# An antibody Fv interface with a Prevotella diguanylate cyclase

The starting design was an antibody Fv whose heavy and light chains both lay against a helical surface of a Prevotella diguanylate cyclase. All structures and binding outcomes described here were predicted by computer rather than measured.

Target, possibly a single domain of the enzyme: MDPQKITKAVSLQKTITELSIFKERLTEHVFSLERRMLNEVKESSYEEETKKVLSLLIHKHLENMEEDLYFEILKYKNFLYGL

Starting design: VH: EVKLEESGGGLVQPGGSMKLSCAASGFTYGIREMDWVRQSPEKGLEWVAEIKRMVPEIAIHYAESVKGRFTVSRDDSKSSVYLQMNSLRAEDTGIYYCSGFPRYYWGQGTLVTVSA VL: QVVLTQSPGIMSASPGEKVTITCSASSSVSLMYWFQQKPGTSPKLWIYSTNKLISGVPARFRGSGSGTSYSLTISRMEAEDAATYYCQQKSGDDKTFGGGTKLEIK

Predicted starting complex, target first:
């Protein structure tokens, strides 16, 4: 039995597990970032109309990013399972 | 694994009311977004409403065809989303699905029939 | 409100044929989504962000387009591809669907 092959298999499984945990927590991570960005807009000196536009853009951009990242993680997990 | 299950459908007369439920499981870190989508032979798939968290607020939007008659709500302690339907019409007949972020998760649907 | 018009409403294709389903928007949208639905089942997200395939979707599927004109293409029709396909947009406050395209196998 090749000890390097066993070590590699254990490392691969650990990576898959870490990706699964990250994927399950992705919405929480994006919420944390969104909250901070929206608070910066709220505390800014921009006019109220500009704050509304910026808040919508932040939300839409983060929503699209979350969607893309979720599916990319899923694809990468499926790739790793195939090794 | 995320699972969604709709319930509360059935037969109702025009002008009547009905409340649908969508129970979610497997959302370890909460539900960001839930949509109601209905389907009929005549119209196919039709988006009805969304409810989403926009930290810390809740954003709710409705399709024009149901605005003023339908109300969506959520109860995070029960991991559930609801659709209150009032002043029902024949054209509201269909299978009602809940669908969760990122539109990957769909329930099995619940049939609503609005008929005299 | 953005109206999505799918064409054709119904079509048949023989195994191996190229299939193209179109989705036209009444005003410009940024991204298009496609769903596959077989009788007796819930819709499944098939293509997201215009041209990205959901994991497990066969590589013979392709999404394309921009602005007001989008399409779903199957390079070589297979029997399992027979289903109804719906496009959806979410650029505005609404998330309208197209009317659907029923794809049948000859």
């Amino acid at each position: 039995m090749d000890p390097q092959k066993i070590t590699k298999a254990v490392s691969l499984q650990k990576t898959i597990t870490e990706l699964s945990i990250f994927k399950e927590r992705l919405t929480e991570h994006v919420f944390s970032l969104e909250r901070r960005m929206l608070n910066e807009v709220k505390e800014s000196s921009y006019e109220e109309e500009t704050k509304k536009v910026l808040s919508l853009l932040i939300h839409k951009h983060l929503e699209n990013m979350e969607e893309d990242l979720y599916f990319e993680i899923l694809k990468y997990k499926n790739f790793l399972y195939g090794l | 694994e995320v699972k969604l299950e709709e319930s509360g459908g059935g037969l109702v007369q025009p002008g009547g009311s009905m409340k649908l439920s969508c129970a979610a499981s497997g959302f370890t870190y909460g539900i960001r977004e839930m949509d109601w989508v209905r389907q009929s032979p005549e119209k196919g798939l039709e988006w009805v409403a969304e409810i989403k968290r926009m930290v810390p607020e809740i954003a709710i939007h409705y399709a024009e065809s149901v605005k003023g008659r339908f109300t969506v709500s959520r109860d995070d302690s029960k991991s559930s989303v609801y659709l209150q339907m009032n002043s029902l019409r024949a054209e509201d007949t269909g299978i009602y699905y809940c669908s969760g972020f990122p539109r990957y998760y769909w329930g099995q649907g619940t049939l609503v029939t609005v008929s005299a | 409100q953005v109206v999505l018009t799918q064409s054709p409403g119904i079509m048949s294709a023989s195994p191996g044929e190229k299939v193209t389903i179109t989705c036209s928007a009444s005003s410009s949208v940024s991204l298009m989504y496609w769903f596959q639905q077989k009788p007796g089942t819930s819709p499944k997200l098939w293509i997201y962000s215009t041209n990205k395939l959901i994991s497990g979707v066969p590589a013979r599927f392709r999404g394309s387009g921009s602005g007001t004109s989008y399409s779903l293409t199957i390079s070589r029709m297979e029997a399992e591809d027979a289903a109804t396909y719906y496009c959806q947009q979410k650029s505005g406050d609404d998330k309208t669907f197209g009317g659907g395209t029923k794809l049948e196998i000859k």

Numbering is sequential along each chain. Binder residues are labelled heavy or light, and all others belong to the target.

Among the binding loops (CDRs), CDR-H1 lay against E24, R25 and T27, CDR-H2 against F31, R35 and H59, and CDR-H3 against E66, E67, Y70 and F71. The light chain also surrounded F71 and reached K75 and N78. Several basic binder residues paired with target carboxylates.

Each variant was made from and compared with the incumbent, the best design so far.

## The CDRs and light-chain framework

Heavy M54L + light D94P altered a methionine resting on H59 and an aspartate with no steady contact. With these introduced, predicted affinity fell. The variant could not be placed reliably on the target, leaving the cause unresolved.

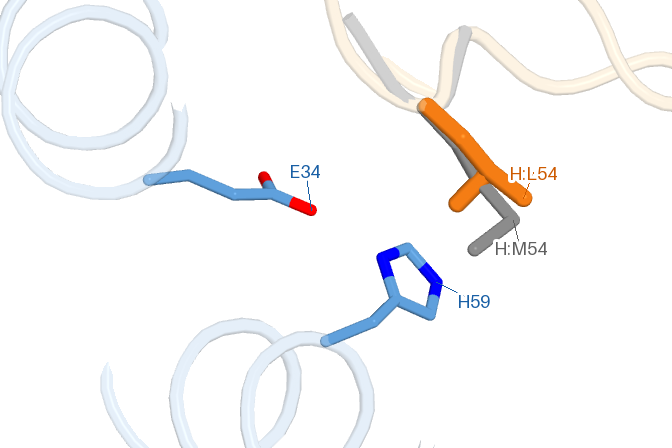
Heavy M54L near target E34 and H59, overlaid on the earlier pose, with the old side chain gray, the new one orange and target residues blue. The close-ups each come from a single predicted structure, whose polar contacts are dashed; the text goes by what most predictions agree on, which may be fewer bonds.

Light Y33K replaced a tyrosine that packed against and hydrogen-bonded to E67. The mutation was predicted to lower affinity. No dependable pose emerged, but a flexible lysine may have been a poor substitute for the ring, despite its complementary charge.

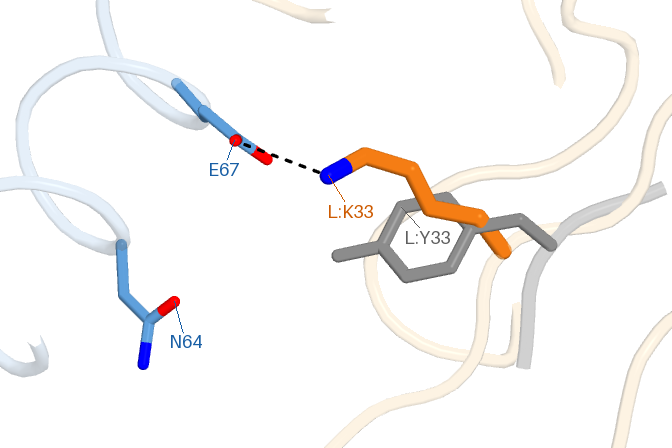
Light Y33K near target N64 and E67.

Heavy R32K + light L31T changed an arginine that touched T27 and F31 and paired with E34 and E66, and a leucine that grazed N64. The prediction was for stronger binding, and both mutations were carried forward. Heavy K32 kept T27 and the E66 salt bridge, light T31 made no steady contact, and heavy V55 gained E34. Several polar contacts disappeared, so the gain had no evident explanation.

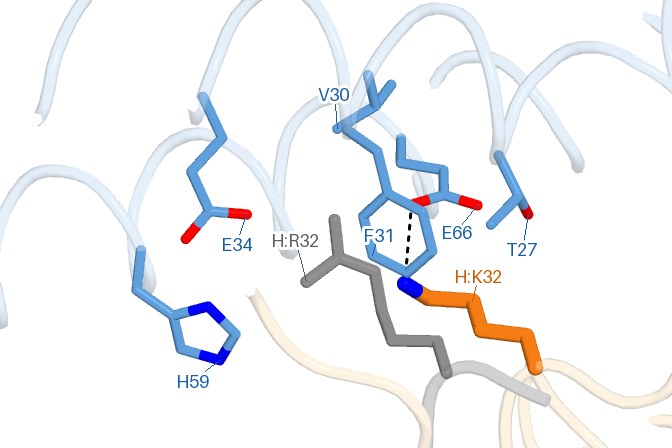
Heavy R32K near target T27, F31, E34 and E66.

Heavy Y29D removed a ring lying against E24 and R25. The change decreased the binder's modelled affinity. The aspartate sat close to E24, suggesting that charge repulsion had replaced useful packing.

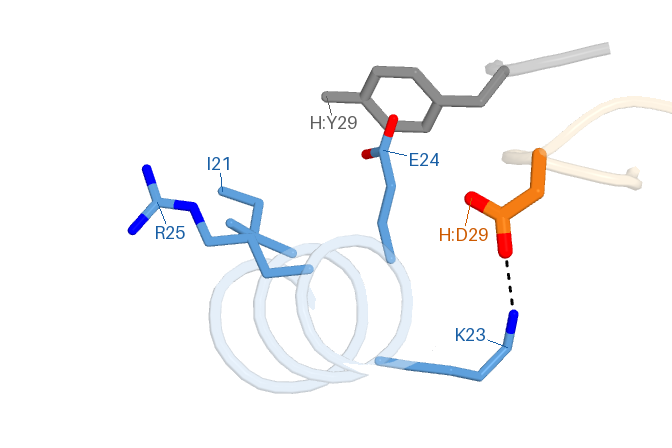
Heavy Y29D near target E24 and R25.

Light Y48K replaced a framework tyrosine resting on F71. Relative to the incumbent, the variant was predicted to bind far worse. Its placement was uncertain, but a charged side chain plausibly disrupted the hydrophobic cluster around F71.

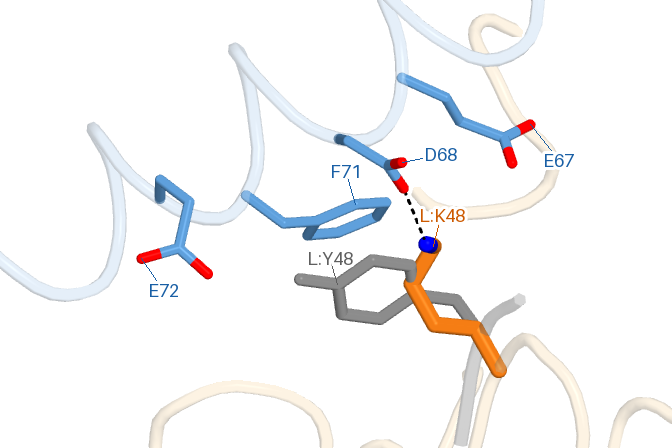
Light Y48K near target E67, D68, F71 and E72.

## CDR-H3 and neighbouring loops

Heavy P102F changed a CDR-H3 proline touching Y70 and F71. Once it was made, the predicted interaction strengthened, and the variant became the incumbent. The phenylalanine kept both contacts and took over packing against E66 and E67 from heavy F101. Its larger nonpolar surface probably covered this helix better.

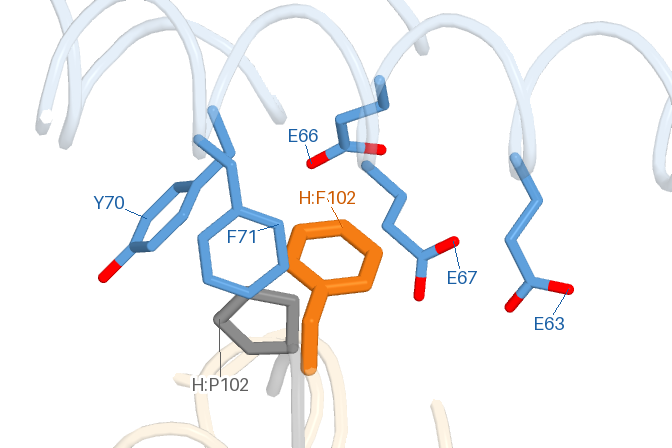
Heavy P102F near target E66, E67, Y70 and F71.

Heavy F27Y + heavy R53F altered a CDR-H1 phenylalanine that brushed E24 and a CDR-H2 arginine that paired with E28 and touched F31. With both introduced, computed affinity fell. Neither new ring held a steady contact. Losing the arginine's interactions was a plausible cause, although the mutations were not separated.

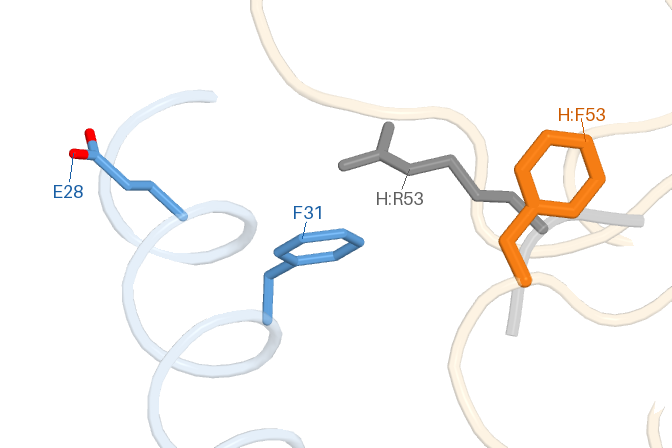
Heavy R53F near target E28 and F31.

Heavy F101P replaced a CDR-H3 ring that now rested on Y70. The mutation was predicted to leave affinity about intact, and the incumbent stood. Proline also packed against Y70, suggesting that this contact did not require an aromatic residue.

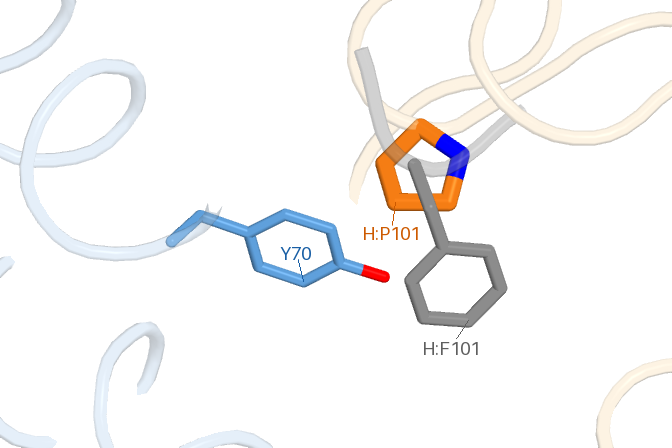
Heavy F101P near target Y70.

Heavy F102R replaced the ring spanning E66, E67, Y70 and F71. The prediction was for much weaker binding. Arginine paired with E66, hydrogen-bonded to the E63 backbone and touched E67, but left both aromatic residues, while heavy R103 lost its E67 salt bridge. The new polar contacts apparently could not make up for the lost packing.

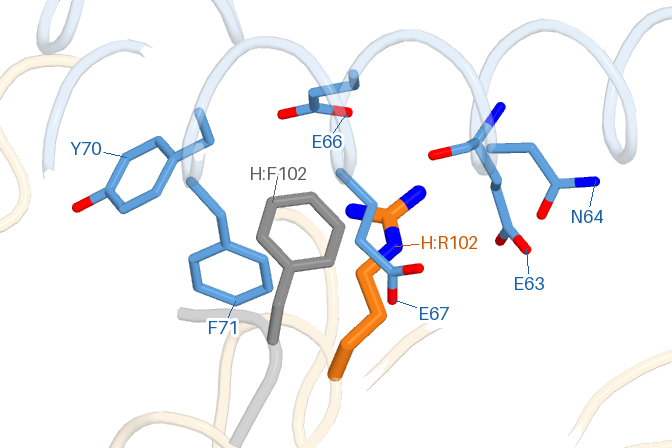
Heavy F102R near target E63, E66, E67, Y70 and F71.

Heavy P56D + heavy F101P changed a CDR-H2 proline with no steady contact and, again, the ring on Y70. Together they increased the binder's predicted affinity and were carried forward. Heavy D56 formed a salt bridge with R35, heavy V55 gained a backbone hydrogen bond to R35, and heavy P101 kept Y70. Because heavy F101P alone had been neutral, the aspartate probably supplied the gain.

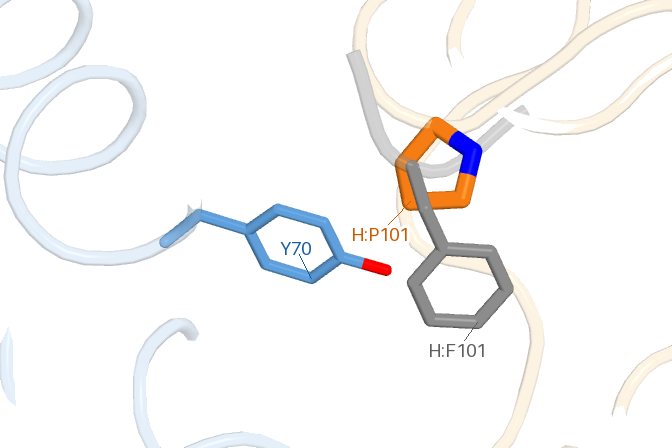
Heavy F101P in the double variant, near target Y70.

Heavy F102L + light Y33L replaced the ring across E66, E67, Y70 and F71 and the tyrosine bonded to E67. Relative to the incumbent, modelled binding was far worse. Heavy L102 lost E66 but kept its other partners, while light L33 lost the hydrogen bond and only grazed E67. The smaller side chains probably covered the helix less well, though their separate costs were unknown.

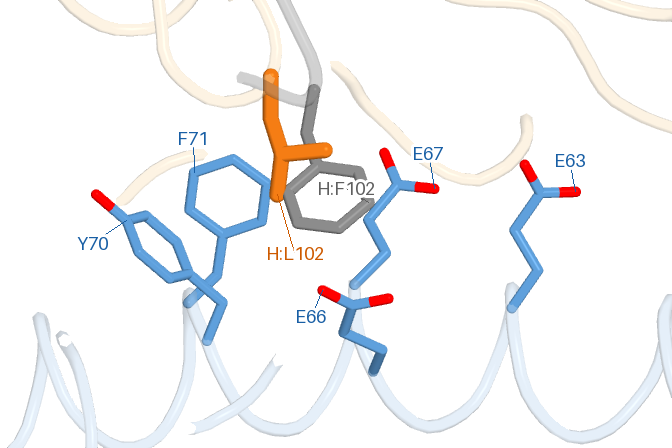
Heavy F102L near target E66, E67, Y70 and F71.

## CDR-H2 and the light-chain loops

Heavy V55P + light N51S changed a valine lying on F31, E34 and R35 and a CDR-L2 asparagine without a steady partner. Once both were made, the predicted interaction was essentially preserved, and the incumbent stood. Proline reproduced the packing and the backbone hydrogen bond to R35, and serine remained unengaged. Either compact nonpolar residue seemed to suit this patch.

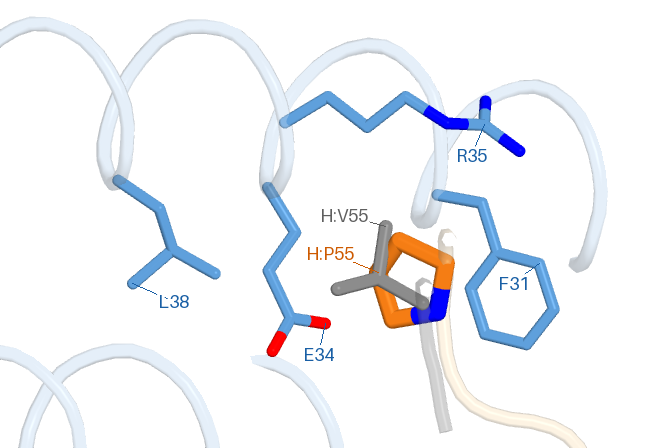
Heavy V55P near target F31, E34 and R35.

Light S30D + light S55Y replaced a CDR-L1 serine grazing K60 and a CDR-L2 serine that touched K75 and hydrogen-bonded to N78. With these introduced, computed affinity held about steady, and neither was retained. Aspartate paired with K60, while tyrosine packed against K75 and N78 without the hydrogen bond. The effects may have been small or may have cancelled.

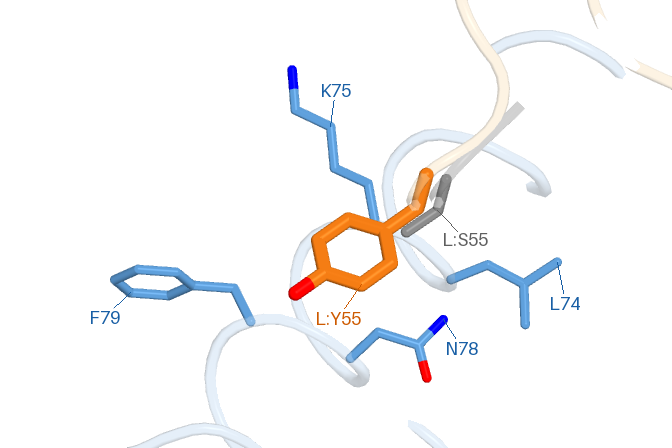
Light S55Y near target K75 and N78.

Heavy V55N + light Y33K altered the valine on F31, E34 and R35 and the tyrosine on E67. The pair was predicted to lower affinity. Asparagine only brushed E28 and F31. Light K33 paired with E67, but heavy-chain salt bridges to E63 and E66 disappeared. Lost packing at either site could have contributed.

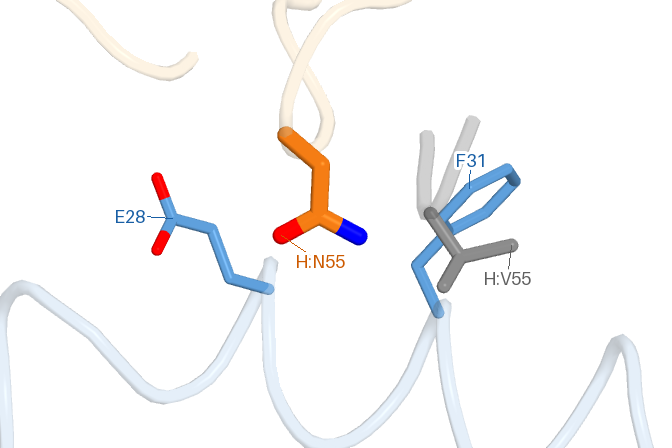
Heavy V55N near target E28 and F31, with the earlier binder overlaid on the new pose.

Heavy R53Y + light Y33K changed the arginine resting on F31 and the same tyrosine on E67. The prediction was for a large drop in binding. Light K33 again paired with E67, but the binder shifted, heavy Y53 scarcely reached E28 and F31, and heavy K32 lost its E66 salt bridge. The pair probably disturbed the wider fit, with neither mutation's share established.

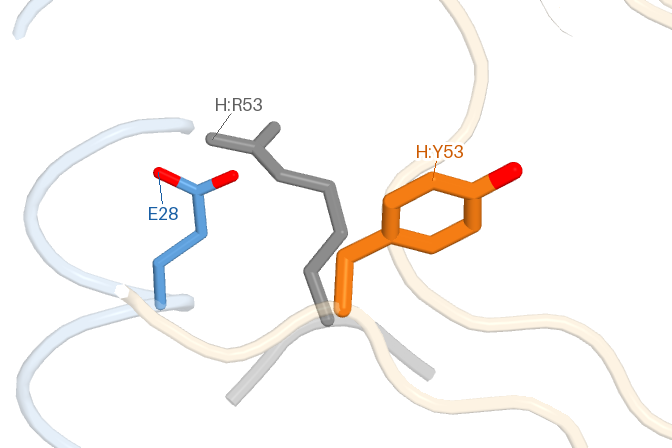
Heavy R53Y near target E28, with the earlier binder overlaid on the new pose.

Light S55N replaced the serine contacting K75 and N78. Once it was made, the modelled interaction stayed about the same, and the incumbent stood. Asparagine packed against both residues and kept the N78 hydrogen bond, consistent with a tolerant position.

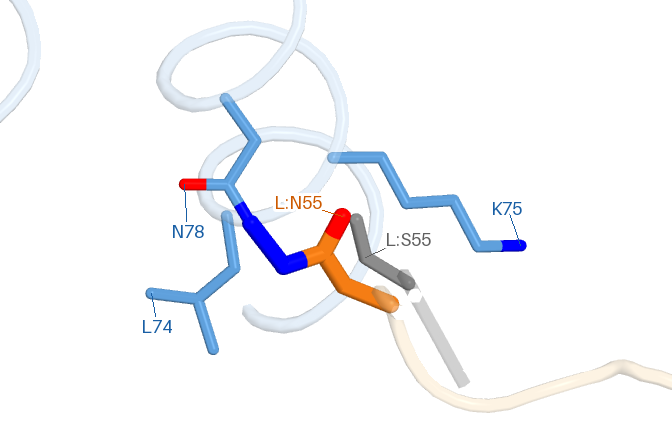
Light S55N near target L74, K75 and N78.

## The interface as a whole

The best design carried heavy R32K + P56D + F101P + P102F, together with light L31T. It was predicted to bind far better than the starting design, with moderate confidence in its modelled interface.

Final design: VH: EVKLEESGGGLVQPGGSMKLSCAASGFTYGIKEMDWVRQSPEKGLEWVAEIKRMVDEIAIHYAESVKGRFTVSRDDSKSSVYLQMNSLRAEDTGIYYCSGPFRYYWGQGTLVTVSA VL: QVVLTQSPGIMSASPGEKVTITCSASSSVSTMYWFQQKPGTSPKLWIYSTNKLISGVPARFRGSGSGTSYSLTISRMEAEDAATYYCQQKSGDDKTFGGGTKLEIK

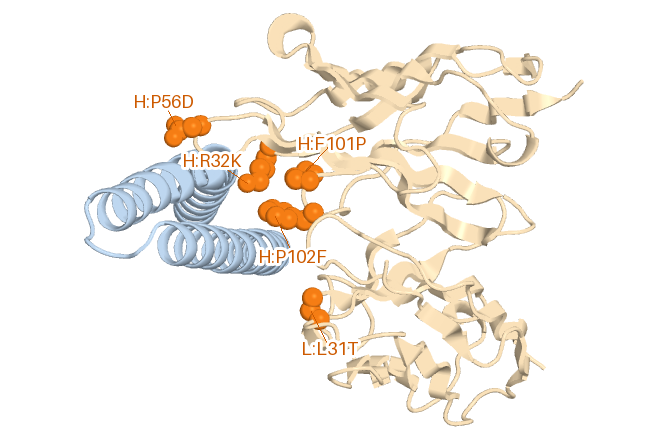
The final complex, with the target pale blue, the binder pale orange and side chains that differ from the start as orange spheres.

The predictions favored aromatic packing along the helix bearing E67, Y70 and F71: phenylalanine at heavy 102, tyrosine at light 48 against F71, and tyrosine at light 33 hydrogen-bonded to E67. Elsewhere they favored tyrosine at heavy 29, valine or proline at heavy 55, and aspartate at heavy 56 opposite R35. Support for heavy K32 against E66 and heavy R53 against F31 came only from paired mutations. Heavy 101 and light 55 tolerated the substitutions tried.

The predictions argued against placing an acid beside E24 or trading the central aromatic residues for lysine or arginine. Even on this acidic surface, a salt bridge appeared most useful where the existing aromatic packing was left in place.